# Design review: an antibody Fv against a PriB/PriC domain protein

The target was a Xanthomonadaceae protein annotated as a primosomal replication protein PriB/PriC domain protein. The sequence used may represent a single domain of it.

Target sequence: MPTPAQTMLEMYLAAEAAVLQGQSFRMGERQLNRADLAEIRAGRREWEAKVNMQARGGGRVSVSLADFRERE

Starting Fv: VH: QVQLVQSGAEVKKPGASVKVSCKAFGYAFRMYAIHWVRQAPGQGLEWVGWIIPRDGETRYAQKFQGRVTMTRDTSISTAYMELSRLRSDDTAVYYCARDPNFQDIHYLDYWGQGTMVTVSS VL: DIQMTQSPSSVSASVGDRVTIACQASQSISDKLNWYQQRPGKAPQLLIYKANYLESGVPSRFSGSGSGTDFTLTINSLQPEDFATYYCQQYDSVPFTFGGGTKLEIK

Folding the sequences together gives this model.
Amino acid sequence: MPTPAQTMLEMYLAAEAAVLQGQSFRMGERQLNRADLAEIRAGRREWEAKVNMQARGGGRVSVSLADFRERE
Amino acid sequence: QVQLVQSGAEVKKPGASVKVSCKAFGYAFRMYAIHWVRQAPGQGLEWVGWIIPRDGETRYAQKFQGRVTMTRDTSISTAYMELSRLRSDDTAVYYCARDPNFQDIHYLDYWGQGTMVTVSS
Amino acid sequence: DIQMTQSPSSVSASVGDRVTIACQASQSISDKLNWYQQRPGKAPQLLIYKANYLESGVPSRFSGSGSGTDFTLTINSLQPEDFATYYCQQYDSVPFTFGGGTKLEIK
Repeated sequence: MPTPAQTMLEMYLAAEAAVLQGQSFRMGERQLNRADLAEIRAGRREWEAKVNMQARGGGRVSVSLADFRERE
Repeated sequence: QVQLVQSGAEVKKPGASVKVSCKAFGYAFRMYAIHWVRQAPGQGLEWVGWIIPRDGETRYAQKFQGRVTMTRDTSISTAYMELSRLRSDDTAVYYCARDPNFQDIHYLDYWGQGTMVTVSS
Repeated sequence: DIQMTQSPSSVSASVGDRVTIACQASQSISDKLNWYQQRPGKAPQLLIYKANYLESGVPSRFSGSGSGTDFTLTINSLQPEDFATYYCQQYDSVPFTFGGGTKLEIK
């Protein structure tokens, strides 16, 4: 099972891919589009850092490196 | 670094309104929900509501419905909570806190320093 | 509204002790529960989310368990900096209610 942090990263990766293809992406209660790209990338970077830190850290982490080219 | 900085303490009389600000630093302000949580002196935490900055959508606890308004200004990465018709039992520290707001997972990972609002005659 | 009941309301313990704090929901909330620590005079800080996931930077002596209605926060080998009040919070339905808090005093 992916951790919540891994799930968040996967959602940001899917959002980035979708908006770069000219599509919109639903993230929770928000609809994201190409105009949101900079903020999507900022979120992706933040959650990549959290996932990487959990993989190195002493917290309770079940880490699985997932394919980040998700289709949504 | 993620940081939420709130406006300073306020002293108000019953019947007045107060507007507390919460300025966000170090993250994509529009992408994360902002919750407001209050704490009366010597008491526990009480959830007031949340706002999603991108579109301004809000949800309030029923007890505050009609007296609370949450807004934001995305150009300055700032959220606001206004509470009207103040009474003495609104005396509390008011916190803003950040929530990743995805699917059905909600948690408050960064908190502002709190704003003391004192309502006294 | 979902009521969150914490017990005990306060506890005194020594450095090195194991402390367990309970939180009970008035209805099932599956695993949708967070734990926060609040040191005197400070804002709360996230410890655990989704019942048993530690937030980044939280020491491994903290752990969470439970699902449904009964949840626990455990602190193994209590440290002086753990003197604080602990709150659970459910996020299954709005309003996202908190427990009443458990004050941990270190002797």

The site combined helical stretches (Pro4 to Tyr12 and Asp36 to Gln54) with a strand-and-loop segment from Met27 to Leu32. Binder residues are marked VH or VL, and numbering is sequential along each chain. All structures and binding effects were computed, and none was tested by experiment.

## 1. VH M31Y + R98Y

This step put tyrosines in place of VH Met31 in CDR-H1 and VH Arg98 in CDR-H3. The starting Fv could not be placed reliably on the target, so neither residue had assignable contacts. The prediction was that making both mutations would compromise binding. The variant's placement was also uncertain, leaving no structural explanation, and the starting design remained the running best.

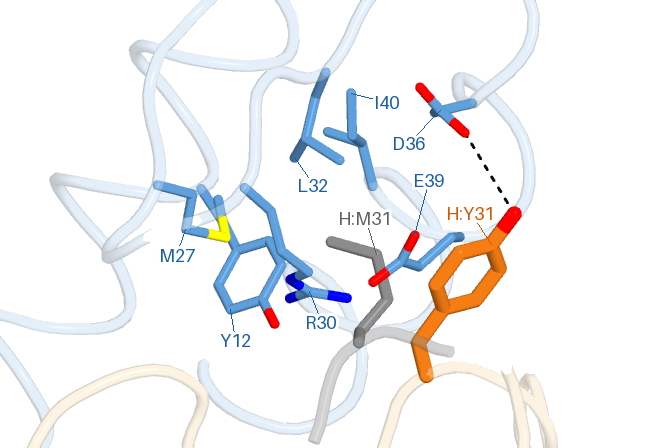
VH M31Y, with the old side chain in gray, the new one in orange, and target residues including Tyr12, Leu32 and Glu39 in blue. The close-ups each come from a single predicted structure, whose polar contacts are dashed; the text goes by what most predictions agree on, which may be fewer bonds.

## 2. VH Y32W

VH Tyr32 in CDR-H1, with no defined partners, became the larger tryptophan. For this variant, the predicted strength of binding stayed about the same. No dependable pose emerged, and the mutation was not kept.

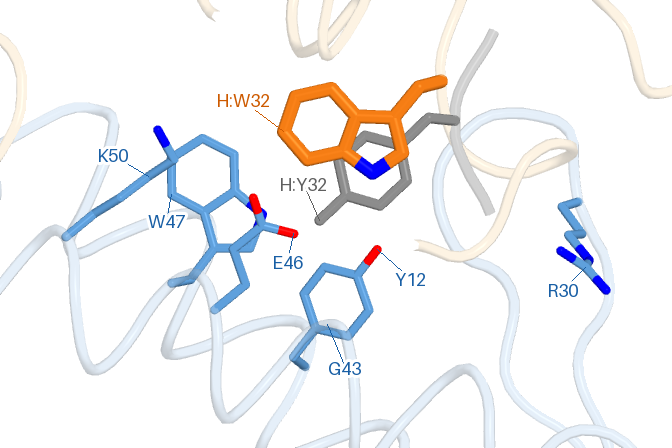
VH Y32W, shown with target Gly43, Glu46, Trp47 and Lys50.

## 3. VL Y53F

This mutation removed the hydroxyl from VL Tyr53 in CDR-L2, whose contacts were likewise unknown. Against the running best, the computed outcome was essentially flat for binding. The complex remained poorly defined, and tyrosine stayed.

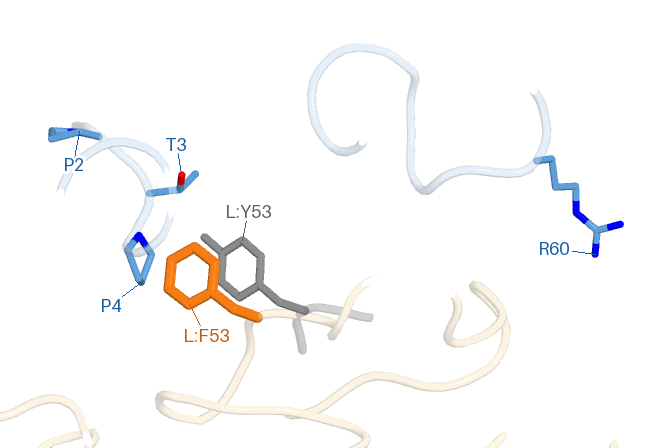
VL Y53F, shown with target Pro2, Thr3 and Pro4.

## 4. VL N52P

Proline, which restricts the backbone, replaced VL Asn52, another CDR-L2 residue without established contacts. The variant's predicted affinity roughly matched that of the running best. There was still no trustworthy pose to interpret, and the mutation was set aside.

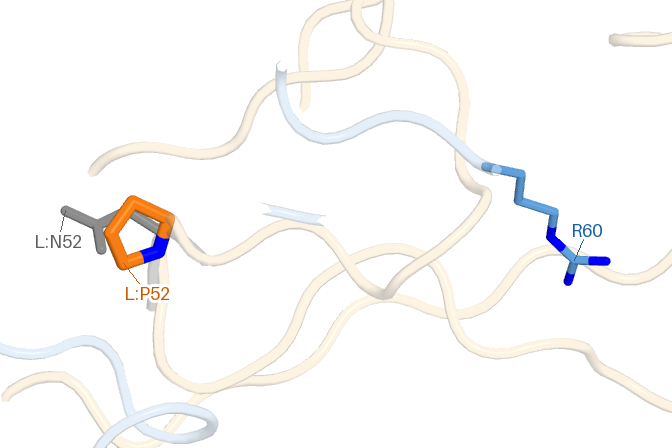
VL N52P, shown with target Arg60.

## 5. VH R54Y

VH Arg54 in CDR-H2, which had no assignable contacts, became tyrosine. Relative to the running best, this strengthened the modeled association with the target, and the mutation was carried forward.

The Fv now adopted a well-defined pose. VH Tyr54 lay against target Arg30, Gln31, Leu32 and Asp36, hydrogen-bonding to the Gln31 backbone and to Asp36. Tyrosine probably suited this patch because its ring could cover nonpolar surface while its hydroxyl reached polar partners. Removing a positive charge near target Arg30 may also have helped.

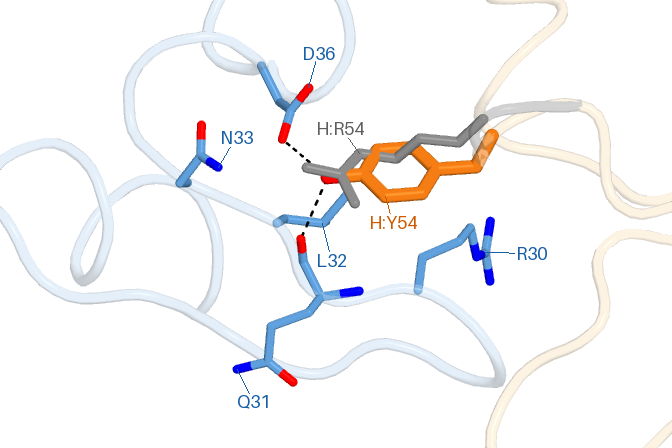
VH R54Y, shown with target Arg30, Gln31, Leu32 and Asp36.

## 6. VH N101Y

Tyrosine replaced VH Asn101 in CDR-H3, which had made a backbone hydrogen bond to target Arg30. The mutation was expected to strengthen the complex, and it joined the running best.

VH Tyr101 kept that bond and also packed against target Arg30, although VH Gln103 lost contact with target Met11. The gain plausibly came from the added packing, since arginine's long chain and flat charged group make good partners for an aromatic ring.

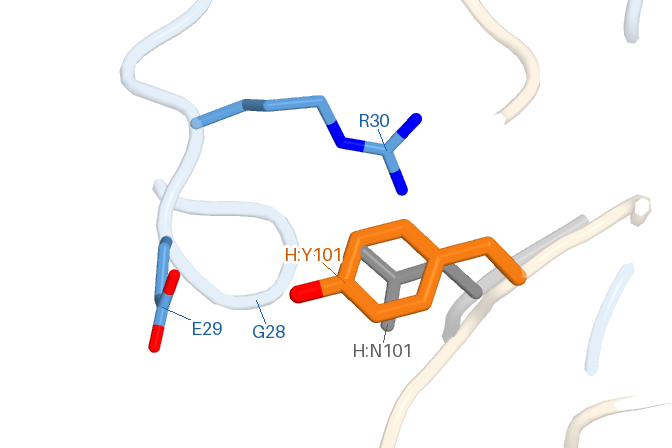
VH N101Y, shown with target Gly28, Glu29 and Arg30.

## 7. VH M31F + Y101F

Phenylalanine replaced both VH Met31, which touched target Tyr12, Leu32 and Glu39, and VH Tyr101, which rested on target Arg30. Each also made a backbone hydrogen bond to that arginine. Modeling suggested that making this pair would impair binding, and it was dropped.

Both positions kept their contacts, and VH Phe31 additionally reached target Met27 and Ile40. However, VH Tyr54 lost its hydrogen bond to target Asp36, VH Arg30 stopped packing against target Glu39, and VH Arg98 came near the like-charged target Lys50. Extra bulk may have shifted the interface, but neither mutation was tested alone.

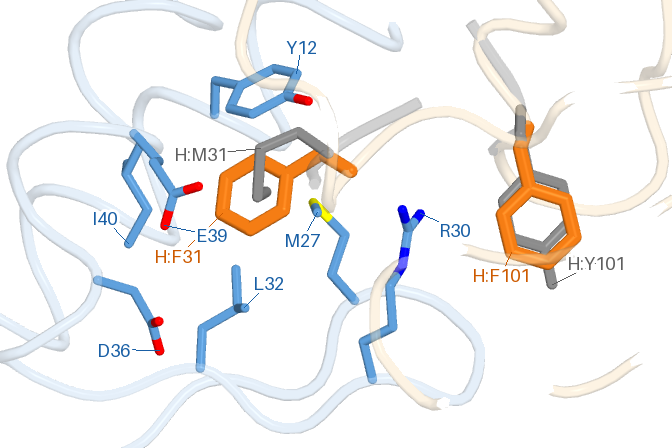
VH M31F + Y101F, shown with target Tyr12, Met27, Arg30, Leu32 and Glu39.

## 8. VL Y53I

VL Tyr53, now resting against target Thr3 and Pro4, became isoleucine. For this variant, the predicted strength of binding fell, so tyrosine was retained. VL Ile53 touched only target Pro4, suggesting that a short, branched side chain could not span the surface covered by a ring.

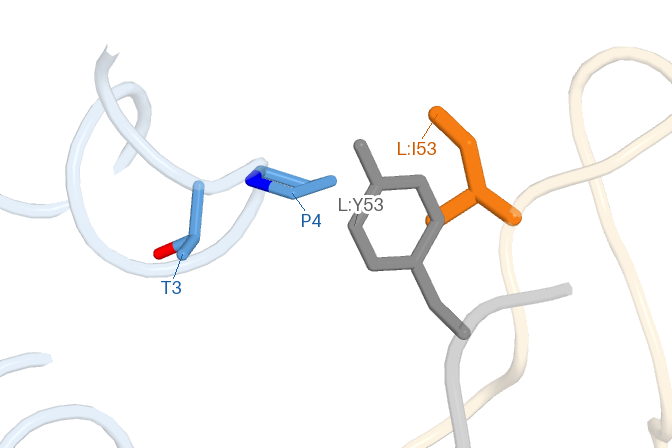
VL Y53I, shown with target Thr3 and Pro4.

## 9. VH R30A

Alanine replaced VH Arg30 in CDR-H1, which formed salt bridges with target Asp36 and Glu39 and packed against the latter. The computed outcome was negative for binding, and the running best stood.

VH Ala30 made no persistent contact, and VH Phe102 also lost its packing against target Thr7. The likeliest cost was leaving the acidic patch without its positively charged partner.

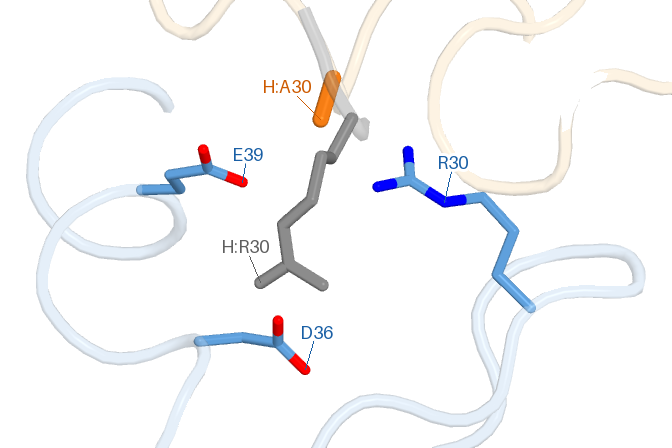
VH R30A, shown with target Arg30, Asp36 and Glu39.

## 10. VH Y54H

Histidine replaced VH Tyr54, which lay on target Arg30 and Leu32 and hydrogen-bonded to target Asp36 and the Gln31 backbone. The variant's predicted affinity decreased relative to the running best, and it was not adopted.

VH His54 preserved these contacts except the bond to target Gln31, perhaps because its shorter side chain could not bridge both polar partners. New packing of VH Ile52 against target Arg30 and VH Gln103 against target Met11 apparently did not compensate.

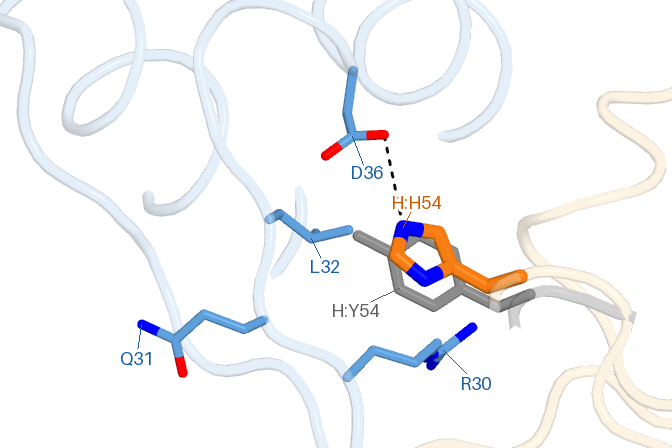
VH Y54H, shown with target Arg30, Gln31, Leu32 and Asp36.

## 11. VL Y49F

VL Tyr49, a framework residue touching target Pro4, became phenylalanine. Relative to the running best, this did not appreciably alter the modeled association, and it was not kept. VL Phe49 still met target Pro4, while VL Tyr53 lost contact with target Thr3. The ring alone seemed sufficient here.

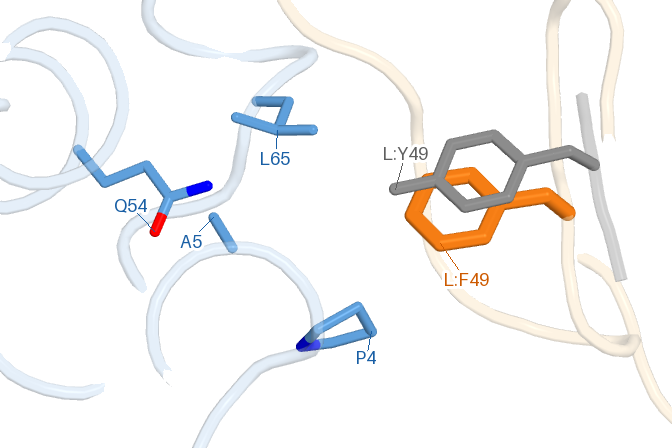
VL Y49F, shown with target Pro4, Ala5 and Gln54.

## 12. VH Q103P + VL V94K

Proline replaced VH Gln103 in CDR-H3, which only grazed target Thr7, and lysine replaced VL Val94 in CDR-L3, which had no lasting target contact. The pair was expected to strengthen the complex, and both mutations were carried forward.

VH Pro103 settled against target Met11 and Gly28, while VH Phe102 lost contact with target Thr7. VL Lys94 found no stable partner on the target. Proline may have added packing and stiffened the loop, but no variant separated the two contributions.

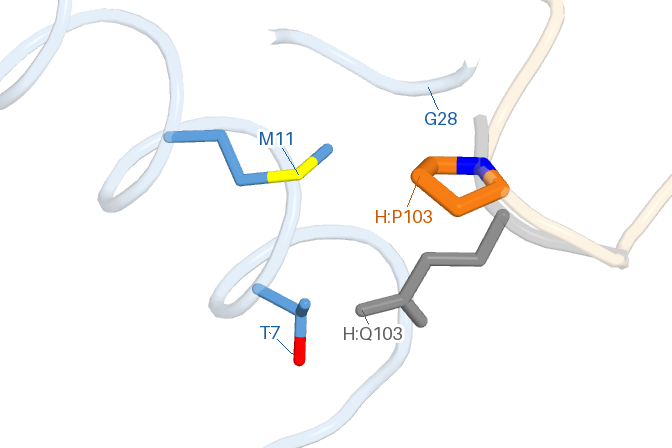
VH Q103P, shown with target Thr7, Met11 and Gly28.

## 13. VH F102Q

VH Phe102 in CDR-H3, which packed against target Pro4, Met8 and Trp47, became glutamine. The prediction was that this mutation would improve binding, and it entered the running best.

VH Gln102 gave up target Trp47 but touched target Pro4, Met8 and Met11 and hydrogen-bonded to the Pro4 backbone. Although the patch was largely nonpolar, a slender side chain could apparently pack there while satisfying an exposed backbone group.

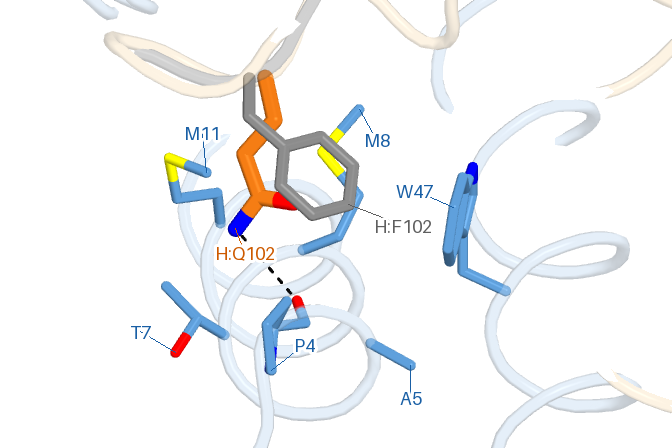
VH F102Q, shown with target Pro4, Met8, Met11 and Trp47.

## 14. VH Y101G

Glycine replaced VH Tyr101, which engaged target Arg30 through packing and a backbone hydrogen bond. For this variant, the predicted strength of binding fell sharply, and tyrosine stayed.

The backbone bond survived, but the packing disappeared. VH Tyr32 also stopped packing against target Glu46, and VH Glu57 approached the like-charged target Glu29. Losing the ring and loosening the loop probably both contributed.

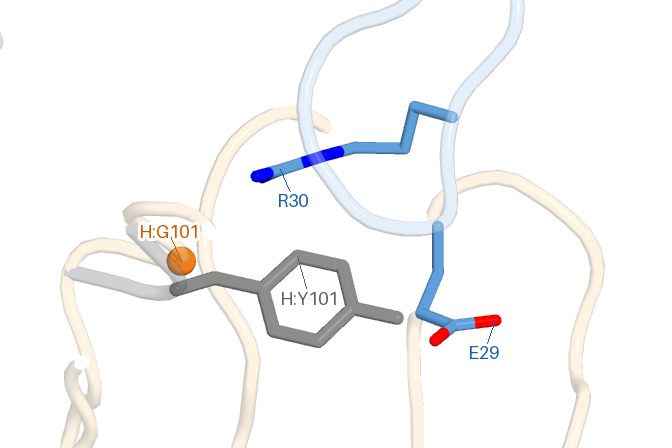
VH Y101G, shown with target Glu29 and Arg30.

## 15. VH M31L + Q102Y

Leucine replaced VH Met31, which sat against target Tyr12, Leu32 and Glu39. Tyrosine replaced VH Gln102, which touched target Pro4, Met8 and Met11 and bonded to the Pro4 backbone. Against the running best, the computed outcome was strongly negative for binding, and neither was kept.

VH Leu31 reproduced methionine's contacts, including the backbone bond to target Arg30. VH Tyr102 touched target Thr7, Met8 and Met11 but lost Pro4 entirely. VH Tyr54 also lost its hold on target Asp36, and VH Pro103 left target Gly28. These losses plausibly explained the decline, although each mutation's share was unresolved.

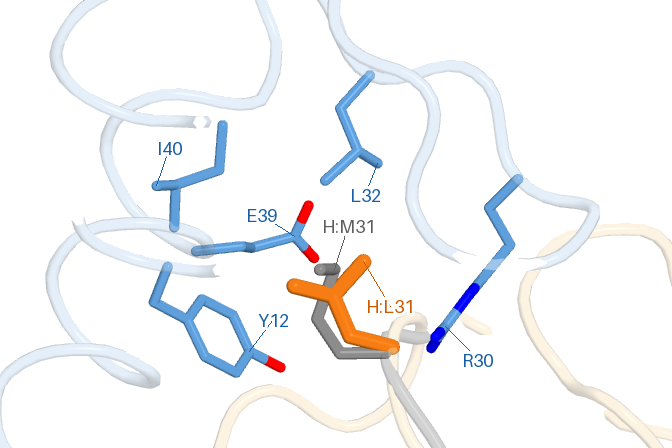
VH M31L, shown with target Tyr12, Arg30, Leu32 and Glu39.

## 16. VH Y32F

Phenylalanine replaced VH Tyr32, which hydrogen-bonded to target Glu46 and Trp47 and packed against the glutamate. The variant's predicted affinity was lower than that of the running best, so it was discarded.

VH Phe32 kept the packing but lost both hydrogen bonds, and VH Gln102 lost contact with target Met11. Unlike the hydroxyl of VL Tyr49, this one had partners on the target, which probably made it worth keeping.

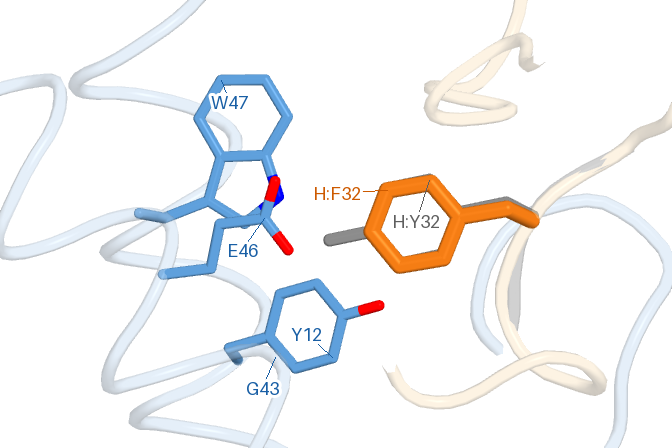
VH Y32F, shown with target Tyr12, Gly43, Glu46 and Trp47.

## The resulting design

The best design came from step 13 and carried VH R54Y + N101Y + F102Q + Q103P with VL V94K. It was predicted to bind far better than the starting Fv, through a confidently modeled interface.

Final Fv: VH: QVQLVQSGAEVKKPGASVKVSCKAFGYAFRMYAIHWVRQAPGQGLEWVGWIIPYDGETRYAQKFQGRVTMTRDTSISTAYMELSRLRSDDTAVYYCARDPYQPDIHYLDYWGQGTMVTVSS VL: DIQMTQSPSSVSASVGDRVTIACQASQSISDKLNWYQQRPGKAPQLLIYKANYLESGVPSRFSGSGSGTDFTLTINSLQPEDFATYYCQQYDSKPFTFGGGTKLEIK

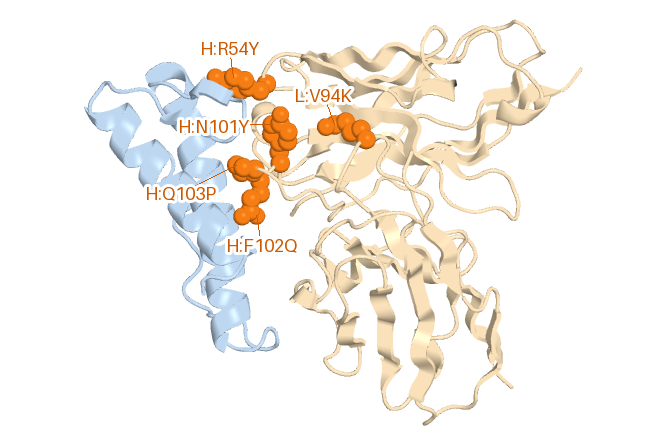
The whole final complex, with the target in pale blue, the binder in pale orange and side chains that differ from the start as orange spheres.

## What the predictions favored

The heavy chain carried most of the modeled interface. Around target Arg30, the predictions favored tyrosines: VH Tyr54 for packing and hydrogen bonds to target Gln31 and Asp36, and VH Tyr101 for covering the arginine. Near target Pro4 and Met11, they favored VH Gln102, which combined packing with a bond to the backbone. VH Pro103 fitted alongside it, though it was tested only together with VL K94's introduction.

In CDR-H1, they favored positively charged VH Arg30 opposite target Asp36 and Glu39, and the hydroxyl of VH Tyr32 toward target Glu46 and Trp47. Flexible, nonpolar VH Met31 remained the safest choice, although its replacements were tried only in pairs. Aromatic rings at VL positions 49 and 53 suited target Pro4. Salt bridges from VH Arg98 to target Glu46, and from VH Asp109 and VL Glu55 to target Lys50, were modeled but never tested individually.

The predictions argued against shortening the side chains at VH positions 30, 54 and 101 or VL position 53, removing a hydroxyl that had partners, and adding bulk at the expense of existing hydrogen bonds.